Variants of a minibinder against transcription elongation factor GreA

GreA target sequence: MRKHRLTAESLENLKSEYNNLVNVDRVEVIEEIKAARANGDLSENADYETALDKQKVIEGRIAEIKVILDNHEIISSEGTSDSSGVVKIGSKVKILEIDENMEYGYEILGSVDNNPSMGRISNECPLAKAMLGRKVGEVVEVQNIAAPYKVKILEIL

Starting binder sequence: GLTPAQQELLRRILYGMRRALTLYLPNPPAELYRAIQEQLNDVGKADAAKRKAQFEKIQSLMNFENEDLRREMQELVARYKRLEAAAAQ

The predicted pose of the binder on its target:
């Protein structure tokens, strides 16, 4: 079987998707199936069939990613962002939330024109404050909150 | 209690709440943030009664003027309620 050709970024995205599918989506759909059966009657039939279809999609994607993760080769990506330099206002960054072990991407903006639901965060928020002035590879602590936590800066665009 | 998979779902919900506070608010409310972190620390250790009381405390502390933050938190509360419904079966 031929190996799947991936950039390093694509591989990390697939790993993140795989973890979410296995640890979150699969479990949620199983619980939805249980809930649909417990409710009985007319609502059970439609909800049950929807949950079964969702389960099939989730399990199929899990199997597909597993094959790719087990049988791939890394290729270089053109246009990959330069990871040198420091985080500043205007930077696009990718981080690892260490406690959760999940990757997230953000664009750091000034106090106006931000949209956190779209990953555009204010330079005044605790996460941005922890990252400003830091470099790729640094583990920083998000502070000025009741329980500080750590993130690792993976990339700066 | 919760299965290990259900515990991970609960952690993901609570991390989502913590993240939303730190993305939307320059000064996250300390009592709410601490309540979220306390339940995170107790995942896998708390029985069902304590788990539910901890989340009720978190939910009772939610009061947001930002509509997008409110919506994200409401979605996370809904995910928690589905988790609890599934755990009760």
């Amino acid at each position: 079987m031929r190996k799947h050709r991936l950039t390093a970024e694509s591989l990390e995205n697939l790993k993140s998707e795989y973890n979410n599918l296995v640890n979150v989506d699969r479990v949620e759909v199983i619980e939805e199936i249980k809930a649909a059966r417990a409710n009985g009657d007319l609502s059970e039939n439609a909800d049950y069939e929807t949950a079964l279809d969702k389960q099939k999609v989730i399990e199929g994607r899990i199997a597909e990613i597993k094959v790719i993760l087990d049988n791939h080769e890394i290729i270089s990506s053109e246009g990959t962002s330069d990871s040198s330099g420091v985080v500043k206002i205007g930077s696009k960054v990718k981080i690892l939330e260490i406690d959760e072990n999940m990757e997230y991407g953000y664009e750091i903006l000034g106090s106006v024109d931000n949209n956190p639901s779209m990953g555009r965060i204010s330079n005044e928020c605790p996460l941005a404050k922890a990252m400003l002035g830091r470099k790729v590879g640094e583990v920083v602590e998000v502070q000025n909150i009741a329980a500080p936590y750590k993130v690792k800066i993976l990339e700066i665009l | 209690g919760l299965t290990p998979a259900q515990q991970e779902l609960l952690r993901r919900i609570l991390y989502g709440m913590r993240r939303a506070l730190t993305l939307y608010l320059p000064n996250p409310p300390a009592e709410l943030y601490r309540a979220i972190q306390e339940q995170l620390n107790d995942v896998g250790k708390a029985d069902a009664a304590k788990r539910k009381a901890q989340f009720e405390k978190i939910q009772s502390l939610m009061n947001f003027e930002n509509e997008d933050l409110r919506r994200e938190m409401q979605e996370l509360v809904a995910r928690y309620k589905r988790l609890e419904a599934a755990a009760a079966q």

All structures here were predicted, and every verdict on binding was computed from them, not measured.

The L23I change, in the binder's first helix, ranked higher than the starting design. Leucine had rested against target Tyr106, Ile121 and Leu127. Isoleucine kept those partners and reached Pro116, while binder Thr22 gained a backbone hydrogen bond to target Leu127. The β-branched shape probably fitted this hydrophobic patch better, and the variant became the parent.

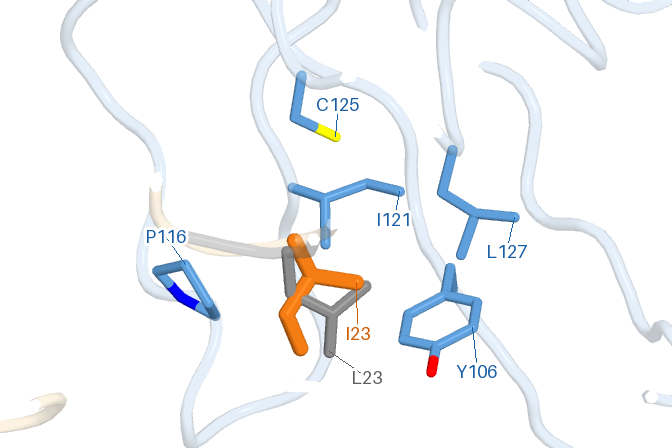
L23I beside Tyr106, Pro116, Ile121 and Leu127, with the old side chain gray, the new one orange and target residues blue. Only one of the repeated predictions is pictured each time, with dashes for its possible hydrogen bonds; some don't hold up in repeat predictions, and the text doesn't count them.

Combining R19E, E67I and R70H gave a far poorer predicted binder, with no reliable placement on GreA. Binder Arg19 had formed a salt bridge with target Glu100 and a hydrogen bond with Tyr104, whereas the other two positions had no consistent contacts. Charge reversal beside an acidic surface was the likeliest cause, though it was not tested alone.

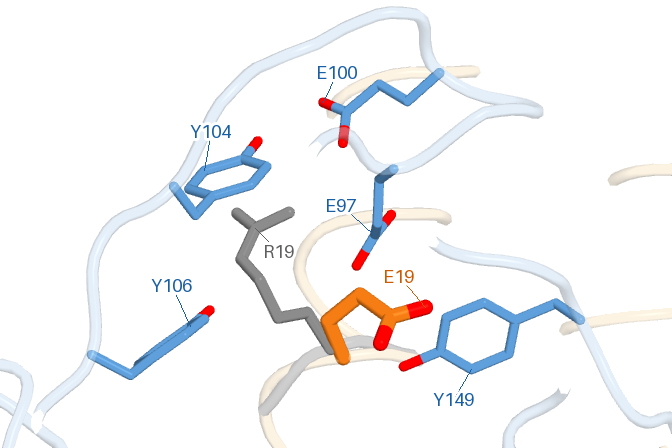
R19E overlaid on the parent's pose, near target Glu97, Glu100 and Tyr104.

Y15F left the ranking about level and was not kept. The ring still lay against target Asp99 and Glu100, so tyrosine's lost hydrogen bond to the Asp99 backbone appeared dispensable.

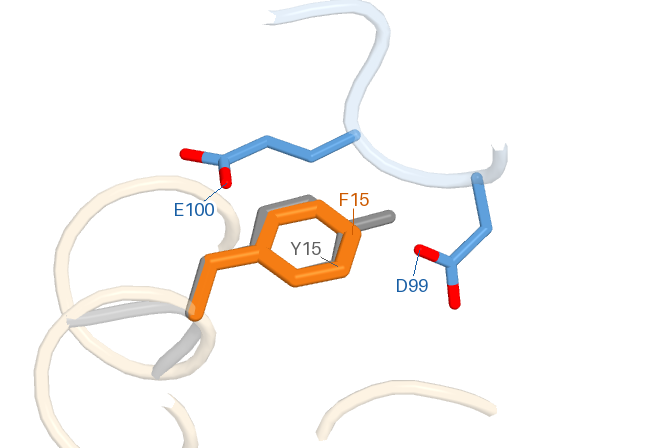
Y15F beside target Asp99 and Glu100.

A variant with R19L, I23Y and Y24F ranked far lower, and its complex could not be modelled with confidence. It removed binder Arg19's charge, put a bulky ring in Ile23's place, and took the hydroxyl from Tyr24, which had hydrogen-bonded to the backbone of target Ser117. Any of these could have contributed.

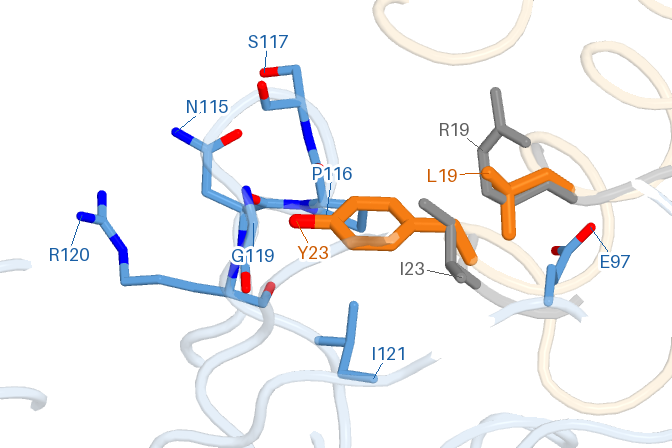
I23Y and R19L overlaid on the parent's pose, near target Glu97, Pro116, Ser117 and Ile121.

With D68Q, in the fourth helix, the ranking hardly moved and the parent stayed. Aspartate had only grazed target Asn115 and Ser117, and glutamine brushed just Ser117, which binder Glu72 now also touched.

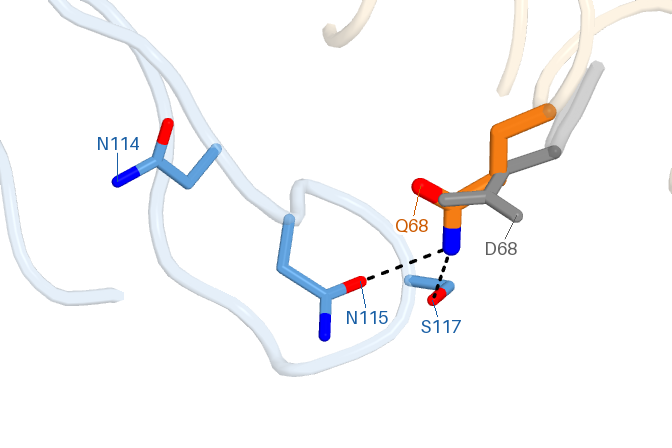
D68Q near target Asn114, Asn115 and Ser117.

R18Q ranked lower. From the first helix, arginine had formed salt bridges with target Glu97 and Asp99 and leaned on Tyr149, but the shorter, neutral glutamine held no lasting contact. The binder shifted, and its Arg19 lost the salt bridge to target Glu100, suggesting that Arg18 helped position the helix.

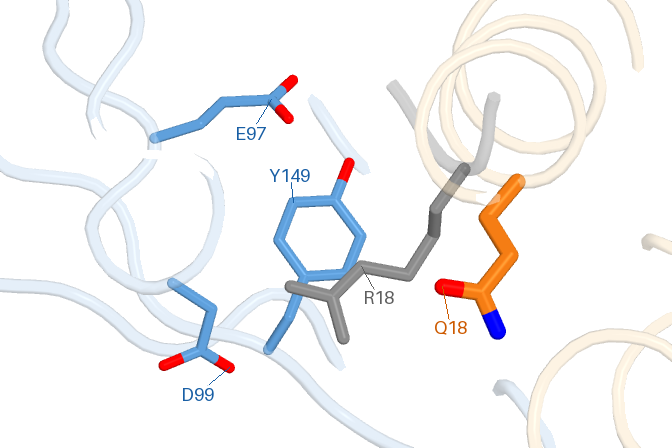
R18Q near target Glu97, Asp99 and Tyr149.

Together, T22F, Y33F and R34E made a much poorer predicted binder. Binder Phe22 touched target Ile145 but gave up threonine's hydrogen bond to Tyr149. In the second helix, Phe33 retained only target Ile145, and Glu34 scarcely reached Ala146, where arginine had packed. The large ring at 22 may have crowded its neighbours, but the three effects could not be separated.

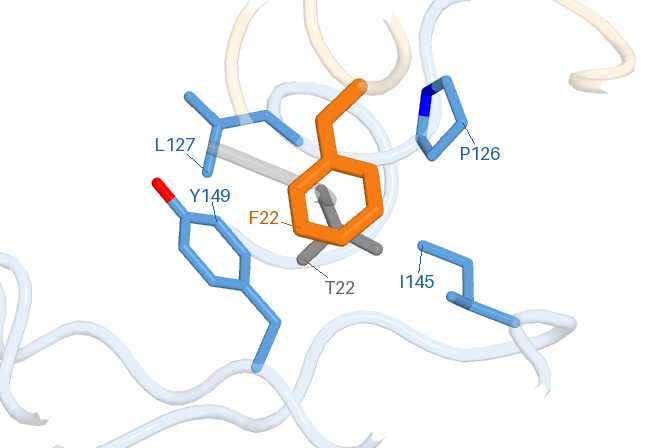
T22F among target Pro126, Leu127, Ile145 and Tyr149.

R18W ranked far below the parent and yielded no trustworthy binding orientation. Tryptophan could not replace arginine's salt bridges to target Glu97 and Asp99, and its rigid bulk may explain why it fared worse than glutamine.

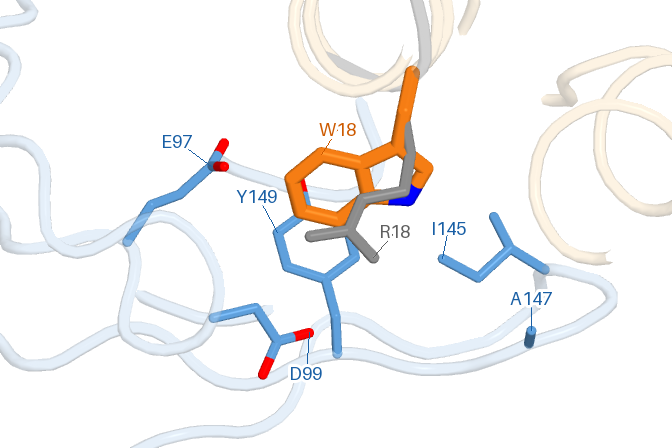
R18W overlaid on the parent's pose, near target Glu97, Asp99 and Tyr149.

On its own, Y33F gave a better predicted binder and was carried forward. Phenylalanine lost tyrosine's hydrogen bond to the backbone of target Ala147, but kept Ile145, Ala146 and Ala147 as neighbours and added Tyr149. Without the hydroxyl, the ring perhaps settled more comfortably on this largely nonpolar surface.

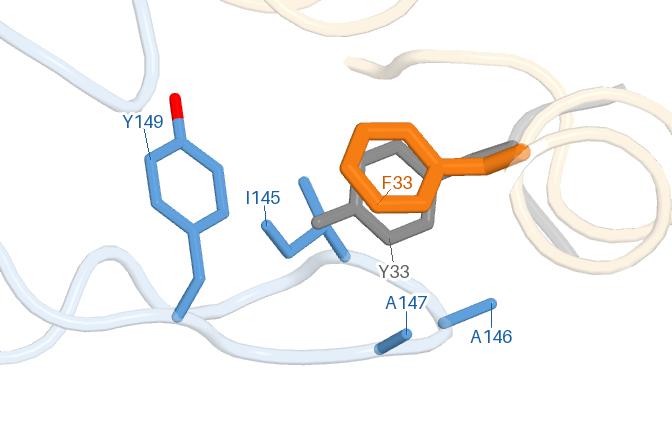
Y33F against target Ile145, Ala146, Ala147 and Tyr149.

The combination of Y15F, Y24H and F33Q ranked lower than the new parent. Binder Phe15 and His24 lacked the tyrosines' hydrogen bonds to the target backbone. Gln33 hydrogen-bonded to target Asn144 but let go of Ile145, Ala147 and Tyr149. Since Y15F alone had been neutral, the other two changes were the likelier culprits.

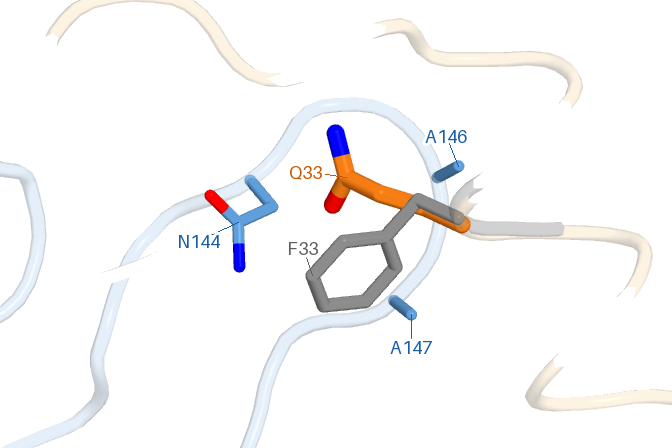
F33Q near target Asn144, Ala146 and Ala147.

Y15H ranked much lower. Histidine hydrogen-bonded to target Glu100 but left Asp99, and binder Arg19 exchanged its bonds to target Glu100 and Tyr104 for one to Tyr106. The smaller, more polar ring seemed to unsettle the neighbouring network.

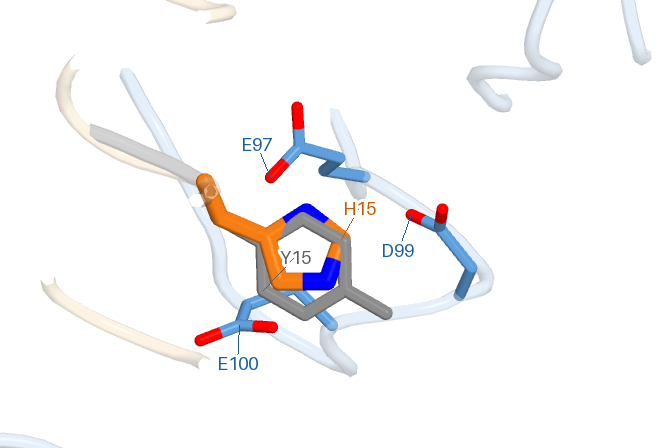
Y15H beside target Glu97, Asp99 and Glu100.

F33V ranked about even with the parent and was not adopted. Valine covered target Ile145, Ala146 and Ala147 without reaching Tyr149, and the backbone of binder Pro26 gained a hydrogen bond to target Asn144. A smaller hydrophobic group apparently sufficed.

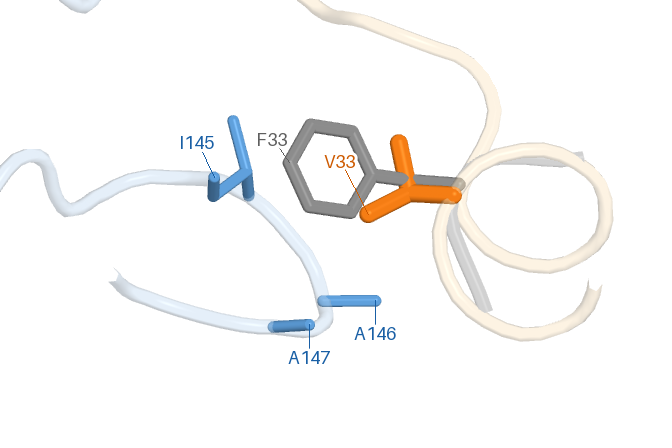
F33V against target Ile145, Ala146 and Ala147.

A variant carrying E8A, T22V and F55M ranked higher and became the parent. Valine, shaped like threonine but nonpolar, lost the hydrogen bond to target Tyr149, stayed against that residue and Ile145, and added Pro126 and a backbone hydrogen bond with Leu127. Elsewhere, binder Gln6, Arg12 and Arg82 picked up target Glu31, Val24 and Glu28, respectively. Positions 8 and 55 had no regular target partners before or after, so T22V offered the simplest explanation, although indirect effects of the other two could not be excluded.

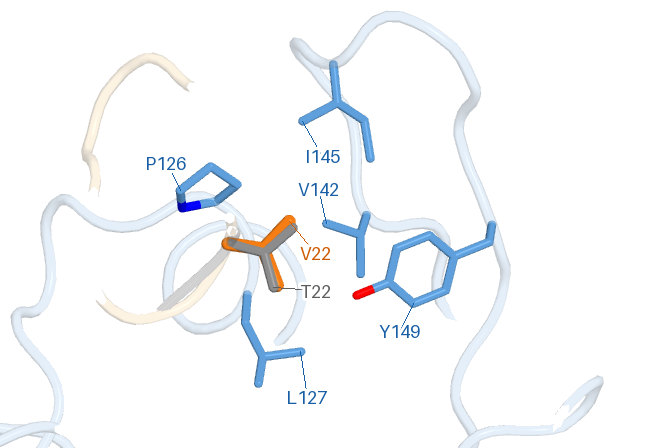
T22V among target Pro126, Leu127, Val142, Ile145 and Tyr149.

D68N made no appreciable difference to the ranking and was left behind. Aspartate had no stable contact in this parent, and asparagine only skimmed target Asn115, as befits a peripheral position.

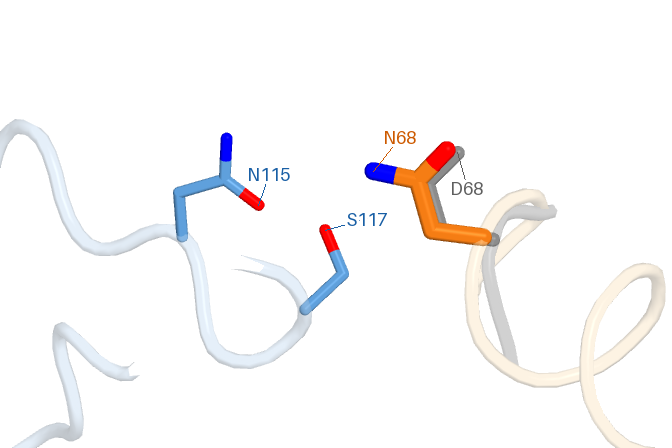
D68N near target Asn115 and Ser117.

F33W produced a far poorer predicted binder. Tryptophan kept all of phenylalanine's partners and even hydrogen-bonded to the backbone of target Ala147. However, binder Val22 lost target Ile145 and binder Gln37 lost target Ala147, so the larger ring may have wedged the surrounding surfaces apart.

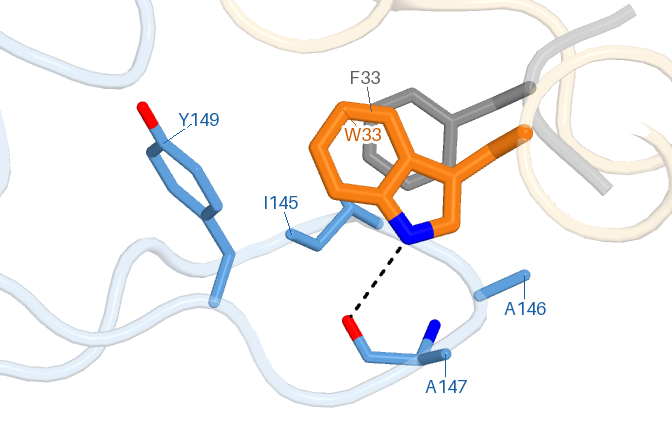
F33W against target Ile145, Ala146, Ala147 and Tyr149.

The ranking held steady with Q6V, early in the first helix, and the parent was retained. Valine still touched target Glu31 without glutamine's hydrogen bond, implying that this bond added little.

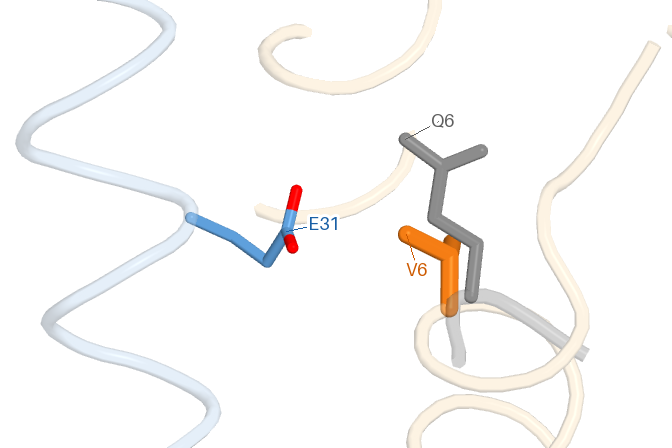
Q6V beside target Glu31.

Y15N ranked far lower. Like histidine, asparagine hydrogen-bonded to target Glu100 and abandoned Asp99. Binder Arg18 and Arg79 also lost their salt bridges to target Glu97 and Glu28, respectively. Again, a new polar bond seemed a poor substitute for a broad ring lying across the target's loop.

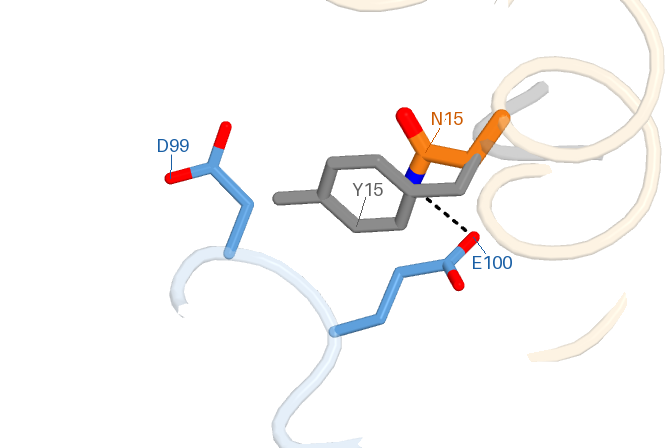
Y15N beside target Asp99 and Glu100.

Y15F, Y24H and F33L together ranked on a par with the parent and did not replace it. The hydrogen bonds to the backbones of target Asp99 and Ser117 disappeared, binder Leu33 touched only target Ile145 and Ala146, and binder Val22 lost some of its grip. These losses did not explain the level result. Comparison with the earlier F33Q combination hinted that leucine suited position 33 better than glutamine, although the parents differed.

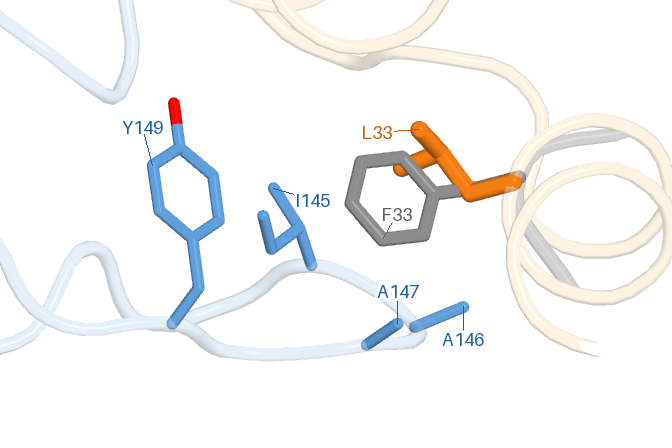
F33L near target Ile145, Ala146, Ala147 and Tyr149.

The best design overall carried E8A, T22V, L23I, Y33F and F55M. It ranked far higher than the start, and its interface was predicted with confidence.

Final binder sequence: GLTPAQQALLRRILYGMRRALVIYLPNPPAELFRAIQEQLNDVGKADAAKRKAQMEKIQSLMNFENEDLRREMQELVARYKRLEAAAAQ

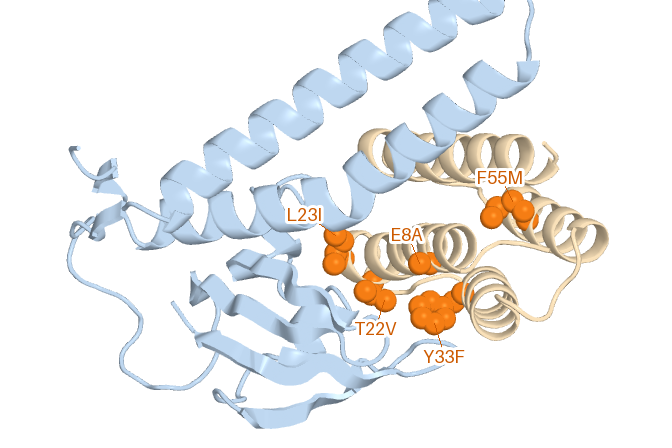
The final complex, with GreA pale blue, the binder pale orange and side chains that differ from the start as orange spheres.

Against GreA, the predictions favored a first helix that joined charge pairing to hydrophobic fit. Arginines at binder positions 18 and 19 met the acidic cluster of target Glu97, Asp99 and Glu100, supported by tyrosine or phenylalanine at 15. Isoleucine at 23 suited the patch around target Tyr106, Pro116, Ile121 and Leu127, and the best design placed a compact valine at 22 against target Pro126, Ile145 and Tyr149. On the second helix, position 33 did best with a nonpolar side chain of moderate size, such as phenylalanine or valine, over target Ile145 to Ala147. Binder positions 6 and 68 tolerated the changes tried.

The predictions disfavored losing binder Arg18, placing smaller polar residues at 15 and putting tryptophan at 33. On the weaker evidence of combined changes, they also argued against replacing Arg19, using aromatic rings at 22 or 23, and using glutamine at 33. At positions 15 and 33, well-fitted packing appeared to count for more than an extra hydrogen bond.